Mutational analysis of a minibinder against a YgiT-type zinc finger protein

The target was a bacterial YgiT-type zinc finger protein.

Target sequence: MKHICPNCEKITNVQHIKTDEDITIKGKRINVPVEYYRCLECGGEFDDPKSNHDPLAIAYKEYRRSHATGPV

Starting binder: MEAEMRFSDGSRASIVIENNRITKETTDADGVTRTRTDGNVDFEAFMANSGKSEIEVHLSIIAAFEKQIRRKMSSKGVYLKYLSIKPIQ

In silico complex, binder last:
């Protein structure tokens, strides 16, 4: 498939990758599904620029939920 | 092939390329660690598309990772203090 590679600054052939990311916040490990691309010209990995998916934000939200004080 | 970066704010980044596997890890200044592993990398497709040898592909992937991380850190005024790139023996 083809996508704009931010490192090459042009449309390149890319590989689509679906895996998980482990994000550890203060000893708490949170596994978040991730999708990204790898450029077949330079090997740079990048997220879909149109995606609202932010694994770090998801991990922080999950961390705050599990460590919130009180009945939340 | 493996590489490690350490930055002026105490953050770190590393990448290991071995056995059709790419593992990236970053630790930010607050100690938050992110680890991604792609254990099924088709390096032959990469070589065919780019015309590069396997070692050139490894180095290109590392260079792209380094550039991406340094660019992100530079936007925060954080600079690279240490860089190591070496083959896995």
């Amino acid at each position: 498939m083809k996508h704009i590679c931010p490192n090459c600054e042009k449309i390149t052939n890319v590989q689509h990758i679906k895996t998980d990311e482990d994000i550890t916040i203060k000893g708490k490990r949170i596994n978040v599904p991730v999708e990204y691309y790898r450029c077949l010209e330079c090997g740079g990995e990048f997220d879909d620029p149109k995606s609202n998916h932010d694994p770090l934000a998801i991990a922080y939200k999950e961390y705050r939920r599990s460590h919130a004080t009180g009945p939340v | 092939m493996e590489a490690e970066m350490r930055f002026s704010d105490g953050s770190r980044a590393s990448i290991v390329i071995e056995n059709n596997r790419i593992t990236k890890e970053t630790t930010d200044a607050d100690g938050v660690t992110r680890t991604r592993t792609d254990g099924n990398v088709d390096f032959e497709a990469f070589m065919a598309n780019s015309g590069k040898s396997e070692i050139e592909v490894h180095l290109s992937i590392i260079a792209a990772f380094e550039k991406q991380i340094r660019r992100k850190m530079s936007s925060k005024g954080v600079y690279l203090k240490y860089l190591s790139i070496k083959p896995i023996q």

All structures and binding effects were predictions from evaluating modelled interfaces, not measurements.

(1) The complex with the binder mutant F46->A was predicted to be about as tight as with the starting sequence, which remained the working design. From the first helix, F46 had rested against target R38 and L40 through G43, whereas alanine only grazed L40. Despite its reach, the aromatic ring apparently offered little net benefit.

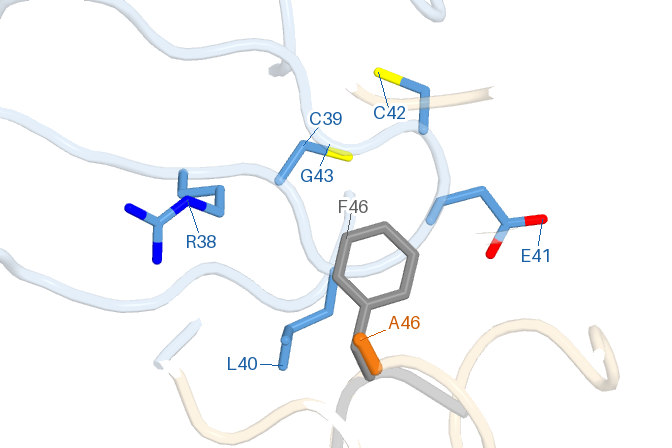
F46->A near target R38 and L40 through G43, with the old side chain gray, the new one orange and target residues blue. In every panel, a dashed line is a polar contact in that particular model; the discussion ignores those that don't recur across predictions.

(2) T33->G/R34->H/Q68->K was predicted to weaken affinity and was dropped. Binder positions 33 and 68 kept their hydrogen bonds to the target backbone. On the fourth strand, however, the shorter H34 traded a salt bridge with target E21 for a hydrogen bond and no longer reached target L56. This may explain the decline, although glycine could also have loosened the strand.

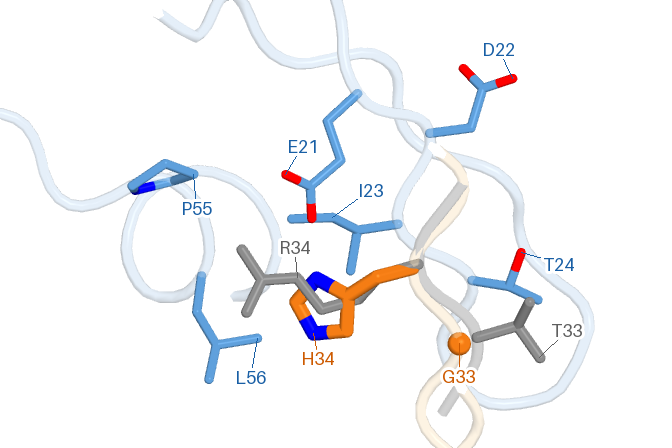
R34->H and T33->G beside target E21, I23, T24 and L56.

(3) With D28->Y/V32->A/R36->K in place, the binder was expected to underperform the working design, which was kept. Y28 gained contact with target L56, and A32 still met target I25. The strand residue R36 had bridged target E21 and D47, but lysine paired with target E45 instead. Positive charge alone may not replace arginine's broad, branched tip.

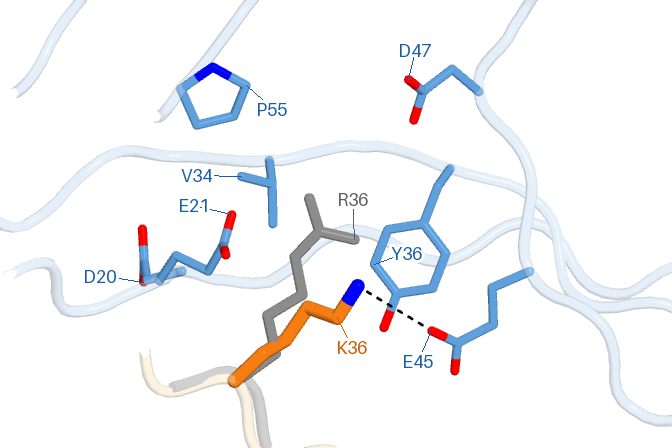
R36->K among target E21, Y36, E45 and D47.

(4) N49->D left the predicted complex about as tight as before and was not adopted. This first-helix position kept its hydrogen bond to target N13 and its contact with target L40, but lost the bond to the L40 backbone, which therefore seemed dispensable.

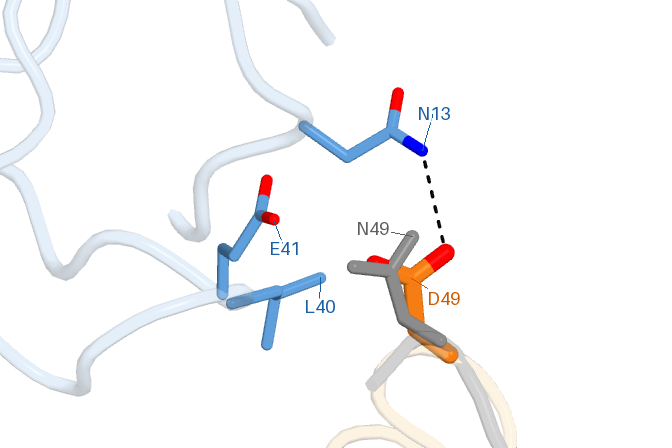
N49->D near target N13 and L40.

(5) F46->L improved predicted affinity, and this mutant became the working design. Leucine lay against target R38 and L40, giving up phenylalanine's contacts with target E41 through G43. A medium-sized aliphatic group may cover this patch better than alanine while fitting more easily than a rigid ring, though the contacts alone did not explain the gain.

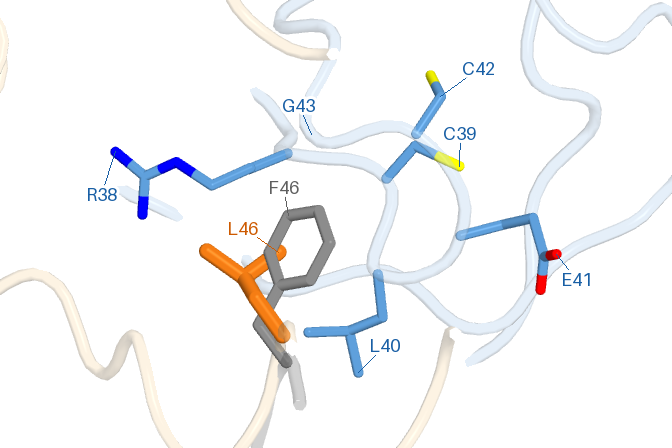
F46->L beside target R38 and L40 through G43.

(6) The binder carrying G39->P/F43->M/Q68->K was predicted to outperform the working design and replaced it. Neither binder position 39, in a loop, nor 43, in the first helix, touched the target consistently before or after. In the second helix, K68 retained glutamine's hydrogen bond to the target E45 backbone. A stiffer loop or extra positive charge near acidic residues might have helped, but no single mutation could be credited.

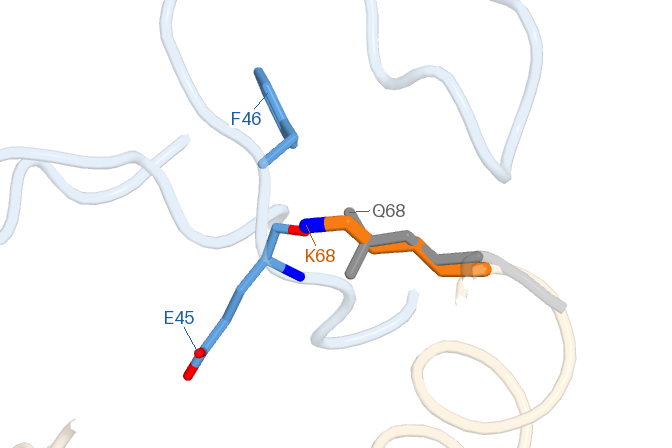
Q68->K next to target E45 and F46.

(7) T37->I/D42->L/L46->D gave a far looser predicted complex and was set aside. I37 preserved the backbone hydrogen bond to target T19, and the loop residue L42 gained contact with target R38. D46 lost leucine's contact with that arginine and placed a charge against the nonpolar target L40. That mismatch probably contributed, as may a new close approach of binder D38 to the like-charged target E45.

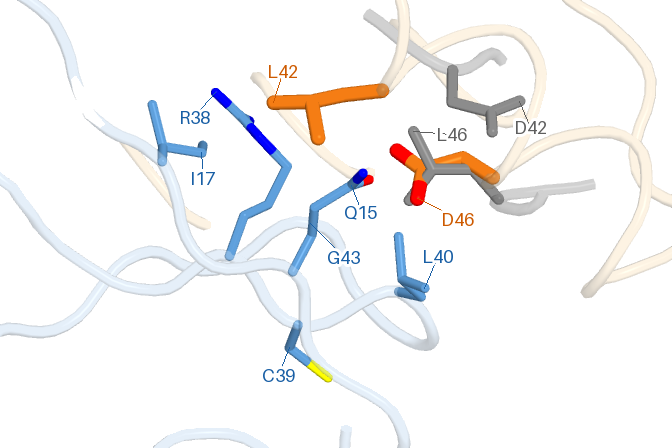
L46->D and D42->L near target Q15, R38 and L40.

(8) K24->R/K67->E/K68->R lowered predicted affinity and was not retained. On the third strand, R24 maintained the salt bridge with target E45. In the second helix, E67 lost lysine's hydrogen bonds to the side chain and backbone of target N7, while R68 left the E45 backbone for target P6. Losing these helix anchors was a plausible cause.

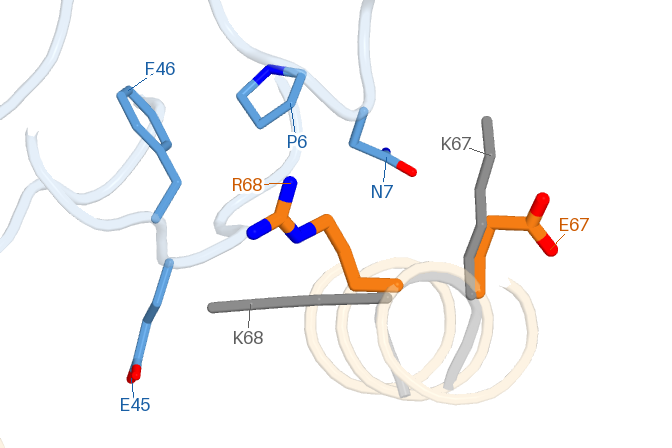
K68->R and K67->E near target P6, N7 and E45.

(9) With K24->L/A64->K/K67->P, the binder was predicted to fall short of the working design, which stood. K64 made fuller contact than alanine with target N7, C42 and G44. However, L24 could not form the salt bridge to target E45, and P67 lost the bonds to N7 and may have distorted the second helix. Binder R36 also abandoned target E21 and D47 for E45.

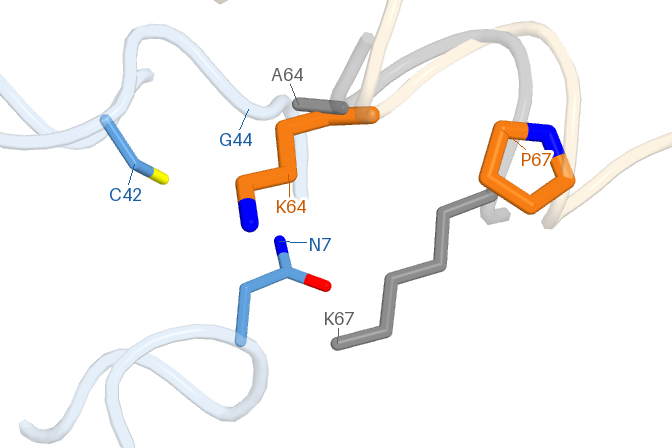
A64->K and K67->P beside target N7, C42 and G44.

(10) The complex with D38->N/S50->A/A64->V was modelled as much looser, and the mutant was discarded. V64 sat more closely against target N7, C42 and G44, and A50, like serine, only brushed the target. On the fourth strand, the neutral N38 still touched target I17 but lost the salt bridge to target R38, while binder R36 lost its bridge to target D47. These broken charge pairs were the likeliest explanation.

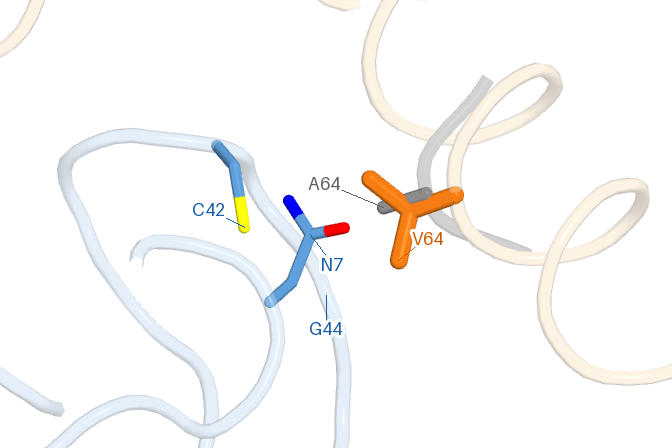
A64->V against target N7, C42 and G44.

(11) R36->W/S50->F/I61->S sharply reduced predicted affinity and was not carried forward. W36 hydrogen-bonded to target E21 but formed neither of arginine's salt bridges, and the small S61 lost most of isoleucine's contact with target G43. F50 added contact with target L40, E41 and C42, which apparently could not compensate.

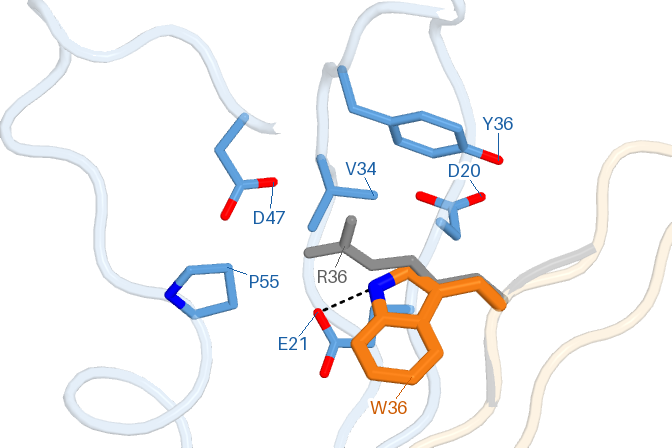
R36->W among target E21, V34 and D47.

(12) The mutant K24->M/A45->S/K68->L was expected to perform far below the working design, which was unchanged. M24 still lay against target E45 but without a salt bridge, and L68 could not hydrogen-bond to the E45 backbone. Binder position 45 remained peripheral. Replacing both lysines around this glutamate with nonpolar residues was probably the main cost.

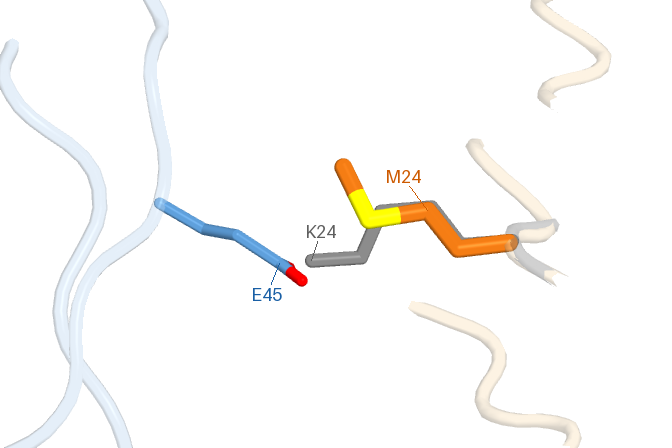
K24->M beside target E45.

(13) R34->E/N49->E/K52->F was predicted to give a far weaker complex and was dropped. The mutant could not be placed reliably on the target, so its contacts were unknown. Binder N49 had touched target L40, and K52 had been marginal. R34 had paired with target E21, so charge reversal there could have turned attraction into repulsion.

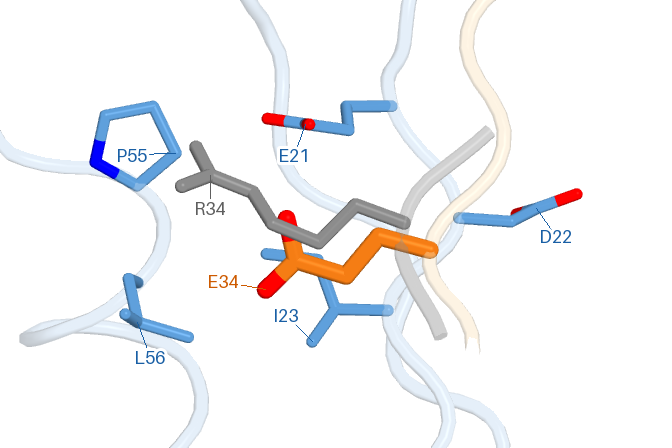
R34->E, with the mutant overlaid on the earlier design's pose, near target E21, I23 and L56.

(14) D38->F caused a large loss of predicted affinity and was not kept. Aspartate had touched target I17 and formed a salt bridge with target R38, whereas the ring lay against target Y36 and E45. Binder K24 lost packing against E45, and binder R36 lost target V34 and D47. This single mutation suggested that the site favored a small acid, and that bulk disturbed neighboring interactions.

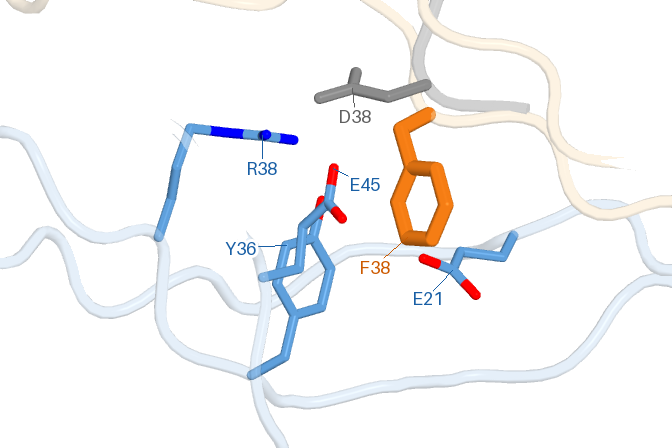
D38->F, with the old binder overlaid on the new pose, among target Y36, R38 and E45.

(15) With R34->E/R36->E/S60->T in place, the binder was predicted to fare far worse, and the working design stayed. No trustworthy binding geometry emerged. The two arginines had both paired with target E21, and R36 also with target D47, so glutamates would presumably be repelled. Whether T60 could keep serine's hydrogen bond to the target C42 backbone was unknown.

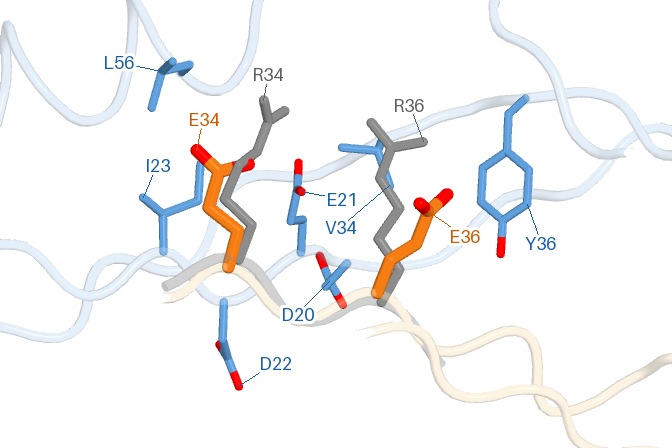
R36->E and R34->E, with the mutant overlaid on the earlier design's pose, near target E21, I23 and V34.

(16) I61->F/K67->I/K68->Q yielded a looser predicted complex and was not adopted. F61 kept contact with target G43 and added target R38, while Q68 preserved the hydrogen bond to the target E45 backbone. The nonpolar I67 lost both bonds to target N7, which, along with the reduced positive charge, may have outweighed the added packing.

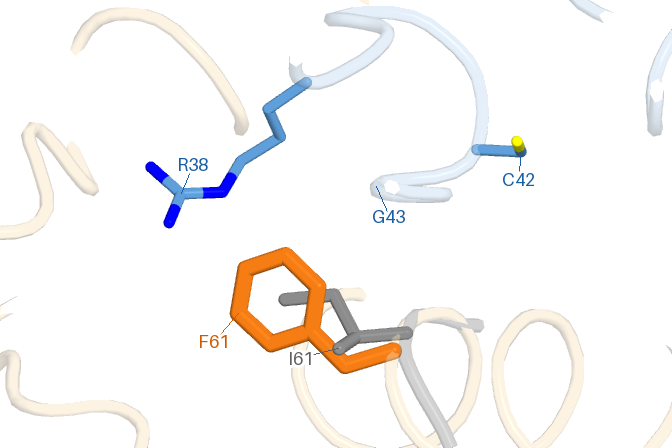
I61->F near target R38, C42 and G43.

The best design overall was mutant 6, which carried G39->P/F43->M/F46->L/Q68->K and was predicted to bind far better than the starting sequence, with a confidently modelled interface.

Final binder: MEAEMRFSDGSRASIVIENNRITKETTDADGVTRTRTDPNVDMEALMANSGKSEIEVHLSIIAAFEKKIRRKMSSKGVYLKYLSIKPIQ

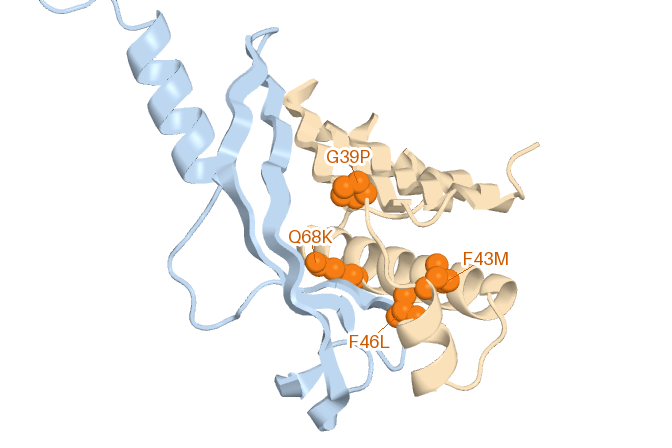
The final complex, with the target pale blue, the binder pale orange and side chains that differ from the start shown as orange spheres.

Overall, the predictions favored a binder strand, through positions 33, 35 and 37, hydrogen-bonded by its backbone to target T24, D22 and T19, and supported by complementary charges. Arginines at binder positions 34 and 36 suited target E21 and D47, aspartate at 38 suited target R38, and a basic residue at 24 suited target E45. In the helices, the predictions favored leucine at 46 against target R38 and L40, lysine at 67 for target N7, and a hydrogen-bond donor such as lysine at 68 for the E45 backbone. They argued against acids at binder positions 34, 36 or 46, an aromatic ring at 38, and trading polar anchors for extra nonpolar contact. Apart from the preferences for L46 and against F38, these side-chain inferences rested on combined mutations and were correspondingly less certain.